# Changing a minibinder against OARD1, side chain by side chain

The target is human ADP-ribose glycohydrolase OARD1: ASSLNEDPEGSRITYVKGDLFACPKTDSLAHCISEDCRMGAGIAVLFKKKFGGVQELLNQQKKSGEVAVLKRDGRYIYYLITKKRASHKPTYENLQKSLEAMKSHCLKNGVTDLSMPRIGCGLDRLQWENVSAMIEEVFEATDIKITVYTL

The starting binder, our first parent sequence: ESPEEIAELRAGLDEEARLFRIRVREAGRGSSALERALRRFERDKAKATTAEEMEHILRVGDLEFN

The two are predicted to dock like this:
Amino acid sequence: ASSLNEDPEGSRITYVKGDLFACPKTDSLAHCISEDCRMGAGIAVLFKKKFGGVQELLNQQKKSGEVAVLKRDGRYIYYLITKKRASHKPTYENLQKSLEAMKSHCLKNGVTDLSMPRIGCGLDRLQWENVSAMIEEVFEATDIKITVYTL
Amino acid sequence: ESPEEIAELRAGLDEEARLFRIRVREAGRGSSALERALRRFERDKAKATTAEEMEHILRVGDLEFN
Repeated sequence: ASSLNEDPEGSRITYVKGDLFACPKTDSLAHCISEDCRMGAGIAVLFKKKFGGVQELLNQQKKSGEVAVLKRDGRYIYYLITKKRASHKPTYENLQKSLEAMKSHCLKNGVTDLSMPRIGCGLDRLQWENVSAMIEEVFEATDIKITVYTL
Repeated sequence: ESPEEIAELRAGLDEEARLFRIRVREAGRGSSALERALRRFERDKAKATTAEEMEHILRVGDLEFN
């Protein structure tokens, strides 16, 4: 894991117990929302309160499987669009597509560090075991460090 | 901290509870884990009086709503 292109045991995800918004100010952030950008419940309320930009996001007209992006204070805030309405359930397919779109944006724009919650997950939602494996796979060929914040 | 910020946070908690109730109703029969999670969420929401408490509940919710 110390030589070029040899990191077979490297996990790209680091877990931190704590407040996501206390992450380094240079980290880009990610979370999931619906196409209508309501951000009316859950952690999305805090993203809306902290970063605003609802109209800016709506103007991007992103669909499920895509990503909307805000630039704030020299870093990016990624809004993974995983469902049409706030009350719908996300799918693994749409989450994977949104993650691929985010990865592409990160590579084009020099993002090296991402912080996020356990995206897409909950009691009746996607399973973190599967989502974390998907994140590892999508970002496998990159040097992007991902930190997941939990309780 | 400000009355406006508190109102926004409480509106977010109320909306999350509304969506949660819909989800429980739709999943319904045999979904006791969701019912327990909803009751815990409602209890925590009712007890929250500070912005910090409300933000904590919003950060740690078990359901994705937006």

Every structure and effect reported here rests on a computed prediction, not a measurement.

## 1. E16Q, R59L and L63E

What do E16Q, R59L and L63E do to the interaction with the target? Nothing notable; it is predicted to hold.

In the binder's third helix, L59 gives up arginine's salt bridge to target D19 but reaches target L151, as does E63 in the tail loop. In the first helix, Q16 keeps glutamate's hydrogen bond to the backbone of target G42. The pose shifts, gains perhaps offset losses, and the parent sequence stays.

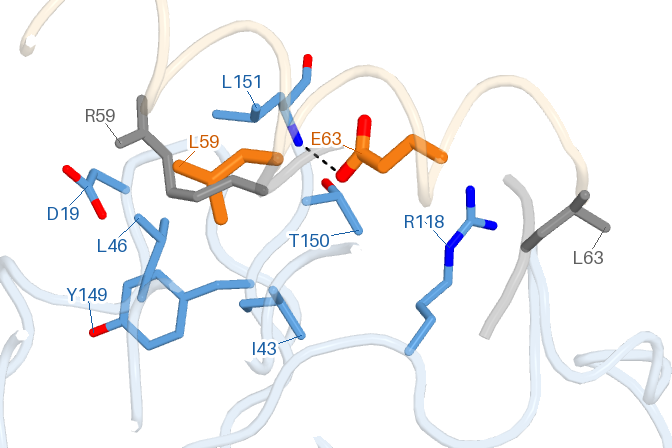
R59L and L63E near target D19, I43, L46 and L151, with old side chains in gray, new ones in orange and target residues in blue. Each close-up shows one of several predicted models, with close polar atoms joined by dashes; the text goes by what most predictions agree on, which may be fewer bonds.

## 2. L34W and F65L

Would the mutant with L34W and F65L be a stronger or a weaker candidate for binding? Probably weaker, the prediction suggests.

In the binder's second helix, L34 rests against target L123 and D124, while the bulkier tryptophan meets only L123. The tail's L65 just grazes the target. The binder shifts, and its R23 loses a salt bridge to target D124. Neither change is kept.

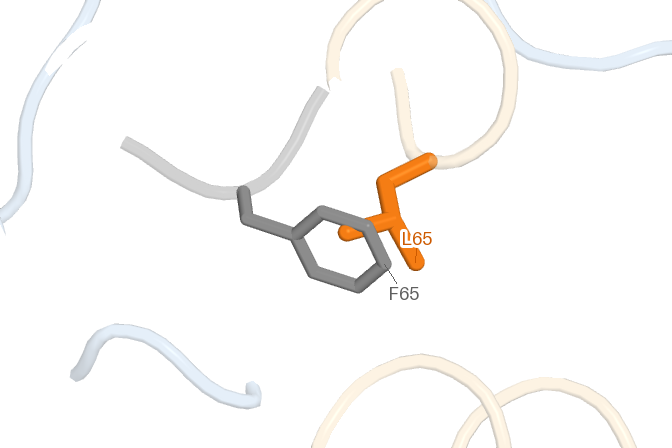
F65L, with the old binder overlaid on the new pose and no target residue close enough to draw.

## 3. F65L

Tighter or looser binding after F65L alone? Neither, really, in the prediction.

Binder F65 only brushes the target, whereas leucine settles against target G122 and L123 in a shifted pose. Binder R23 again loses its salt bridge, now at no net cost. That points to L34W, alone or in combination, as the previous mutant's likely problem. The parent sequence stays.

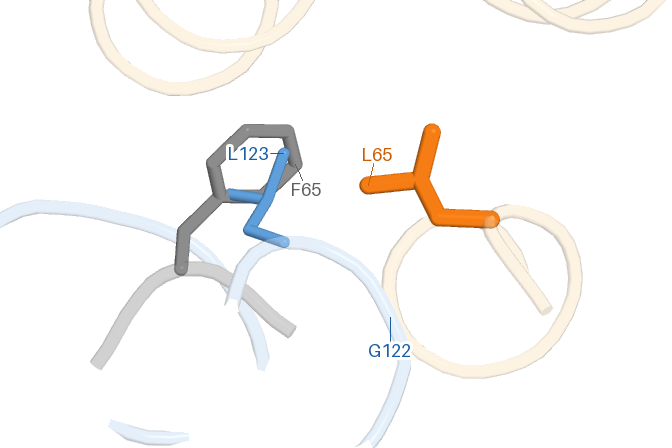
F65L beside target G122 and L123, with the old binder overlaid on the new pose.

## 4. E16F, F20V and R59M

Gain, loss or no change from E16F, F20V and R59M? A large predicted loss.

The binder can no longer be placed reliably, so there are no new contacts to read. Phenylalanine cannot make binder E16's side-chain hydrogen bond to target G42, which makes it a suspect, but three simultaneous changes leave the blame open. All are dropped.

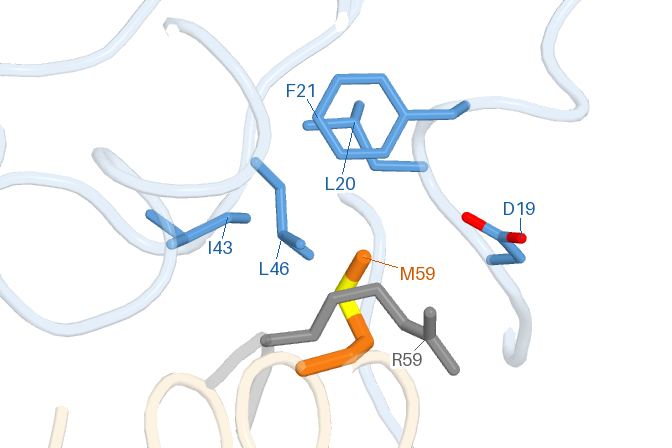
R59M with target D19, L20, F21, I43 and L46.

## 5. R59Q

Claim: the R59Q mutant binds better than the parent sequence. Agree or disagree? Agree; it is predicted to bind far better.

Glutamine replaces the salt bridge to target D19 with a hydrogen bond and adds another to the backbone of target L20. It stays against target I43 and L46 and also reaches L151. A compact amide, able to both donate and accept hydrogen bonds, seems to fit here better than a long charged chain. This mutant becomes the parent sequence.

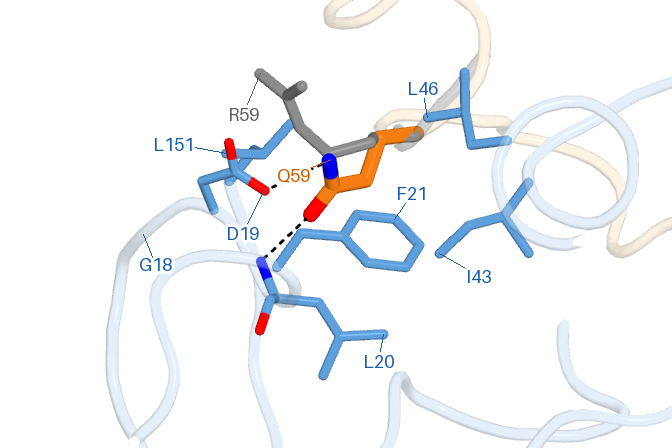
R59Q among target D19, L20, I43, L46 and L151.

## 6. Q59F

If the Q59F mutant were made, would it lose grip on the target? Yes, its predicted grip would loosen greatly.

The ring finds plenty of company in target L20, I43, Y149, T150 and L151, but glutamine's hydrogen bonds vanish, as does the salt bridge from binder E55 to target K49. Extra nonpolar contact apparently cannot make up for them. Q59 stays.

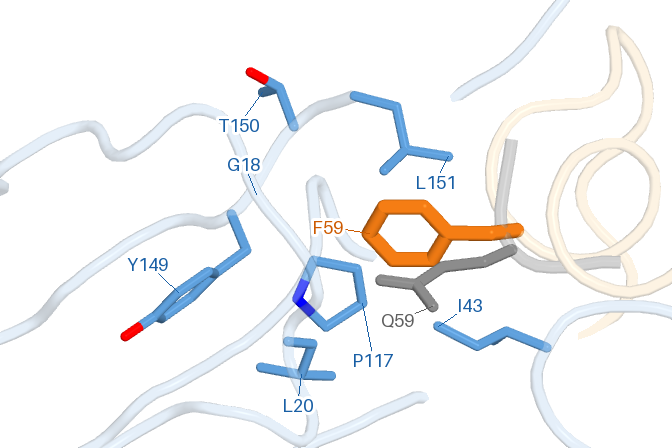
Q59F among target L20, I43, Y149, T150 and L151.

## 7. E8Q and Q59Y

What do E8Q and Q59Y do to the interaction? They are predicted to loosen it.

In the binder's first helix, Q8 now leans on target K49. Tyrosine keeps a hydrogen bond to the backbone of target L20 but not to D19, and binder L58 loses its backbone hydrogen bond to target I43. The ring may be too bulky, though its effect is not isolated. Neither change is kept.

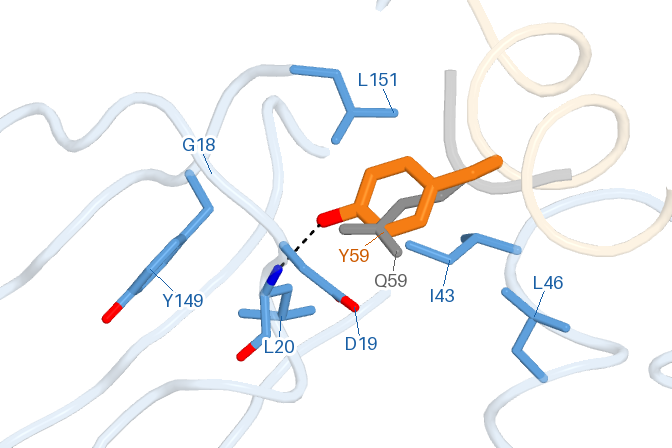
Q59Y among target D19, L20, I43, L46 and L151.

## 8. E16Q, F20L and L63E

Would E16Q, F20L and L63E make a stronger or a weaker candidate? Neither; the mutant is predicted to be equivalent.

Binder Q16 keeps the bond to target G42 and joins binder L20 against target L123, while E63 forms a salt bridge with target R118. As the pose shifts, however, binder R23 loses its bridge to target D124. The trade appears even, and the parent sequence stays.

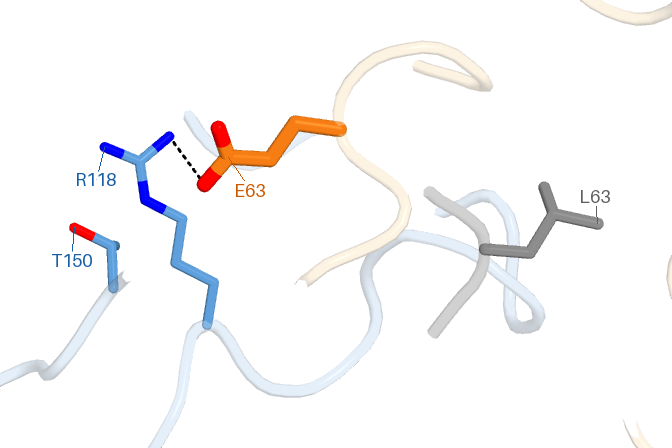
L63E near target R118 and T150, with the old binder overlaid on the new pose.

## 9. A27N, D62V and N66F

Tighter or looser binding after A27N, D62V and N66F? Slightly tighter, as modelled.

None of the old residues holds a steady contact. Now the tail's V62 lies against target G122 and L123, F66 meets G122, and the first helix's N27 skims target R125. In the shifted pose, binder F20 reaches target L123, and binder R23 trades its salt bridge for hydrogen bonds to the backbone of target H88 and L123. Nonpolar cover for this target loop may help, but no single change can take credit. All three carry forward.

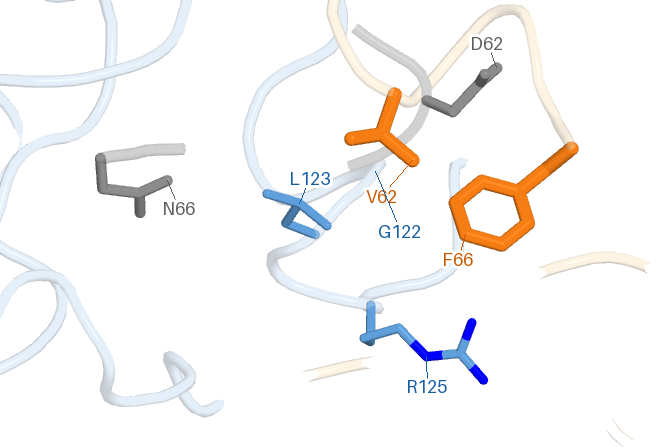
N66F and D62V near target G122, L123 and R125, with the old binder overlaid on the new pose.

## 10. Q59M

Gain, loss or no change from Q59M? A slight predicted loss.

Methionine fits against target D19, I43, L46 and L151 but lacks glutamine's hydrogen bonds. The penalty is much milder than phenylalanine's in an earlier parent sequence, suggesting that a slim, flexible shape matters alongside polarity. Q59 stays.

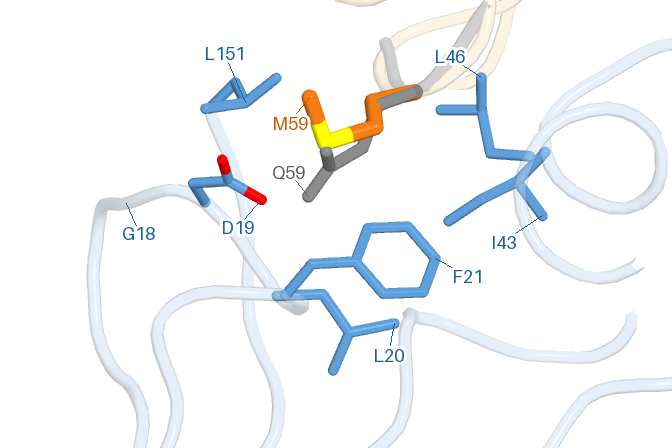
Q59M among target D19, L20, I43, L46 and L151.

## 11. H56Y and F66N

Claim: H56Y with F66N improves on the parent sequence. Agree or disagree? Agree; predicted binding is slightly better.

In the binder's third helix, tyrosine rests on target L151 as histidine does, perhaps covering it better. Restoring N66 gives up the contact with target G122, while binder E16 picks up target L123. The contributions cannot be separated, and both changes enter the parent sequence.

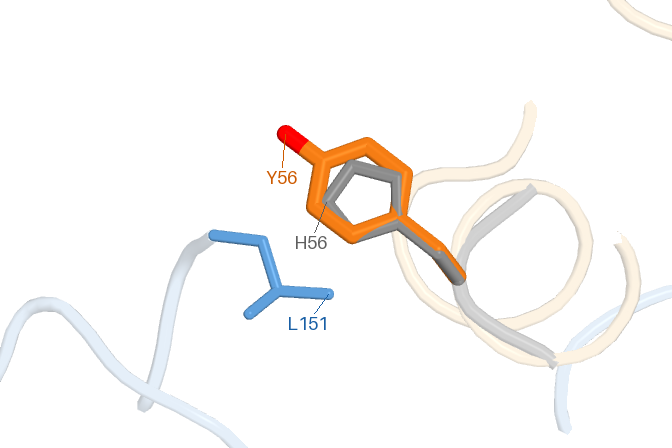
H56Y beside target L151.

## 12. L63E

Would the L63E mutant lose grip on the target? Yes, its grip is expected to loosen.

Binder L63 has no steady partner. Glutamate lies against target C121 and G122 without a salt bridge, and binder R23 stops packing against target L123. An unpaired charge may be costly here; in mutants 1 and 8, which break even, E63 has a polar partner and accompanying changes. L63 stays.

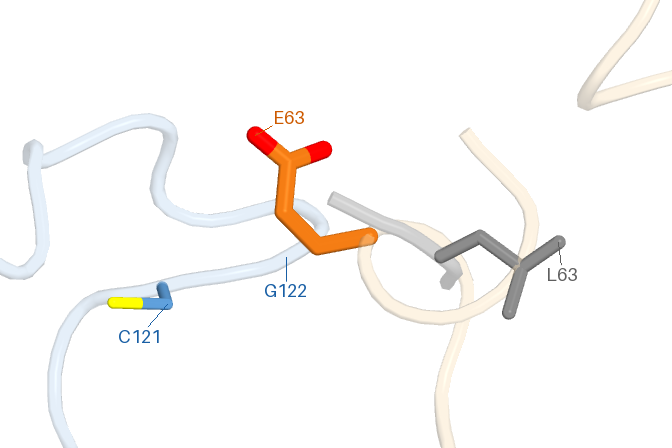
L63E beside target C121 and G122.

## 13. G12Q, Y56V and F65V

What do G12Q, Y56V and F65V do to the interaction? They loosen it sharply in the prediction.

No dependable pose emerges. In the parent sequence, the first helix's G12 lies close to target G40, A41, G42 and V45, where glutamine might not fit. Y56V also removes the ring resting on target L151. Any of the three could contribute, and none is kept.

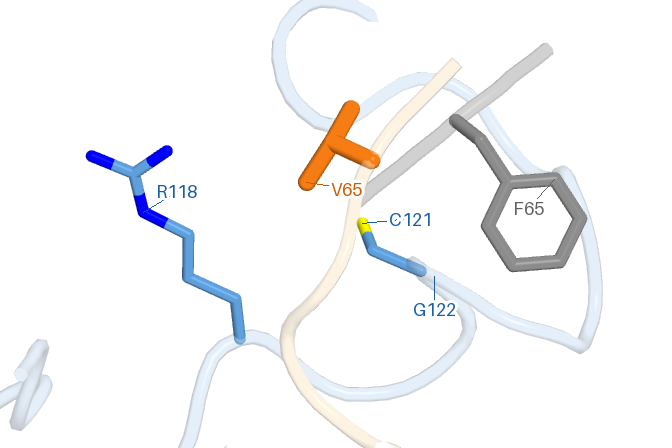
F65V near target R118, C121 and G122, with the old binder overlaid on the new pose.

## 14. F20I and L58H

Is the mutant with F20I and L58H a stronger or a weaker candidate? Neither; its computed binding seems equivalent.

Binder I20 takes over phenylalanine's contact with target L123. In the third helix, H58 preserves leucine's packing against target V45 and L46 and its backbone bond to I43, adding a hydrogen bond to the backbone of G42. The main contacts survive, which may explain the tie. The parent sequence stays.

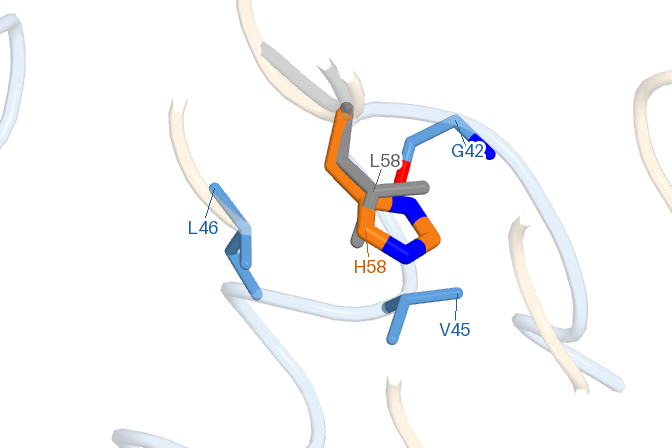
L58H beside target G42, V45 and L46.

## 15. E16I

Tighter or looser binding after E16I? Far looser, by prediction.

This change alone leaves the binder without a reliable placement. Binder E16 hydrogen-bonds to the backbone of target G42 and touches target L123. Isoleucine's branched, nonpolar side chain cannot form that bond. Since the glutamine mutants keep it and hold steady, the bond probably matters more than the charge. E16 stays.

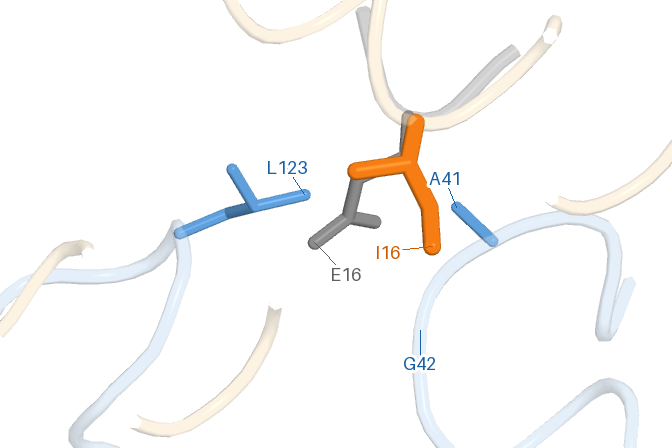
E16I with target A41, G42 and L123.

## 16. Y56M

Gain, loss or no change from Y56M? A predicted loss.

Both side chains touch target L151, so that contact alone does not explain the result. Elsewhere, binder L19 gains packing against target L123 while binder R23 loses it. A flat, rigid ring may simply suit L151 better than a flexible chain does. Y56 stays.

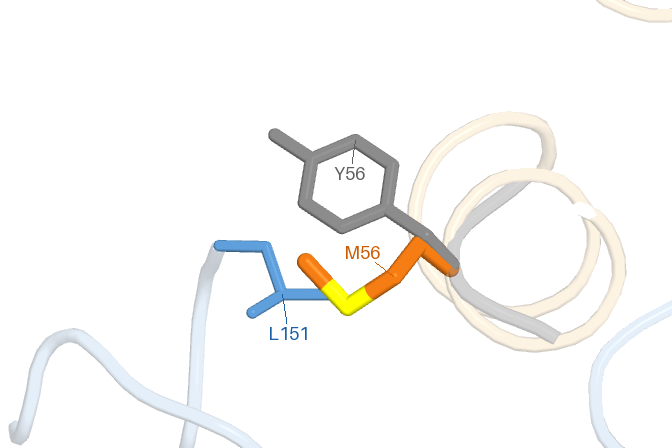
Y56M beside target L151.

## 17. E55I

Claim: the E55I mutant binds better than the parent sequence. Agree or disagree? Disagree; they are predicted to be about equal.

In the binder's third helix, isoleucine stays against target L46 but forfeits the salt bridge to target K49. Meanwhile, binder N66 gains hydrogen bonds to target G122 and R125. The bridge seems either dispensable or compensated for. The change is not kept.

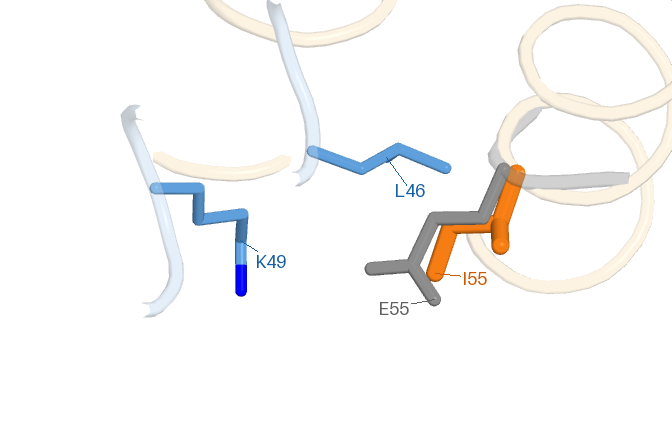
E55I beside target L46 and K49.

## 18. N27A, Q59M and V62S

Would a mutant with N27A, Q59M and V62S lose grip? No, its modelled grip stays about the same.

Binder A27 loses a faint contact with target R125, and M59 again lacks glutamine's hydrogen bonds. Binder S62 leaves target G122 and L123 for G42 and I43, hydrogen-bonding to the I43 backbone. That might offset methionine's small cost, though it is not tested alone. The parent sequence stays.

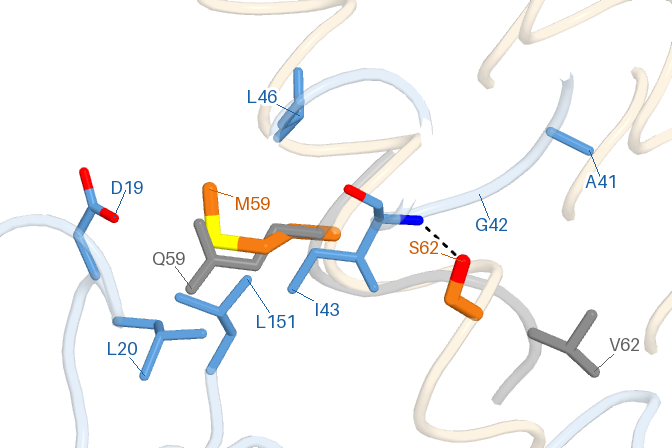
Q59M and V62S near target D19, L20, G42, I43, L46 and L151.

## What OARD1 wants from a binder

The best design overall is mutant 11: ESPEEIAELRAGLDEEARLFRIRVRENGRGSSALERALRRFERDKAKATTAEEMEYILQVGVLEFN

It carries A27N, H56Y, R59Q and D62V, and is predicted to bind far better than the start, with a confidently modelled interface.

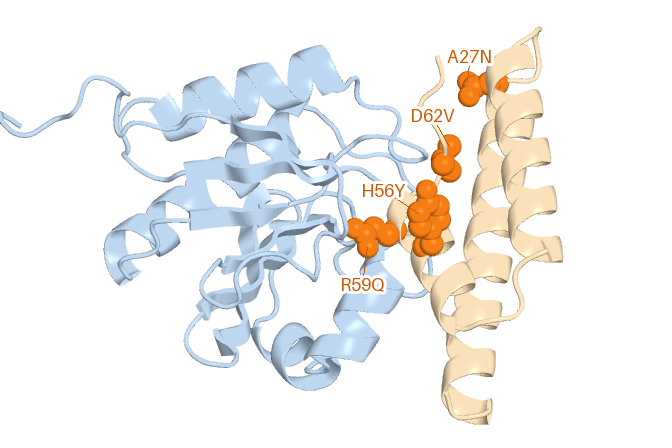
The whole final complex, with the target in pale blue, the binder in pale orange and side chains that differ from the start as orange spheres.

Above all, the predictions favor polar side chains that reach the target's backbone. At binder position 59, that means glutamine, bonding to target D19 and the L20 backbone, with methionine a little behind. At binder position 16, it means glutamate, or apparently glutamine, bonding to the backbone of target G42.

Around these, the predictions favor packing: binder Y56 against target L151 and, less certainly, nonpolar residues at binder positions 20 and 62 against target L123. Binder position 58 covers target V45 and L46 with either leucine or histidine, and binder R23 adds hydrogen bonds to the backbone of target loops. The salt bridges to target D19, K49 and D124 each appear replaceable.

The predictions argue against aromatic rings at binder position 59, nonpolar residues at 16, methionine at 56, an unpaired glutamate at 63 and probably tryptophan at 34.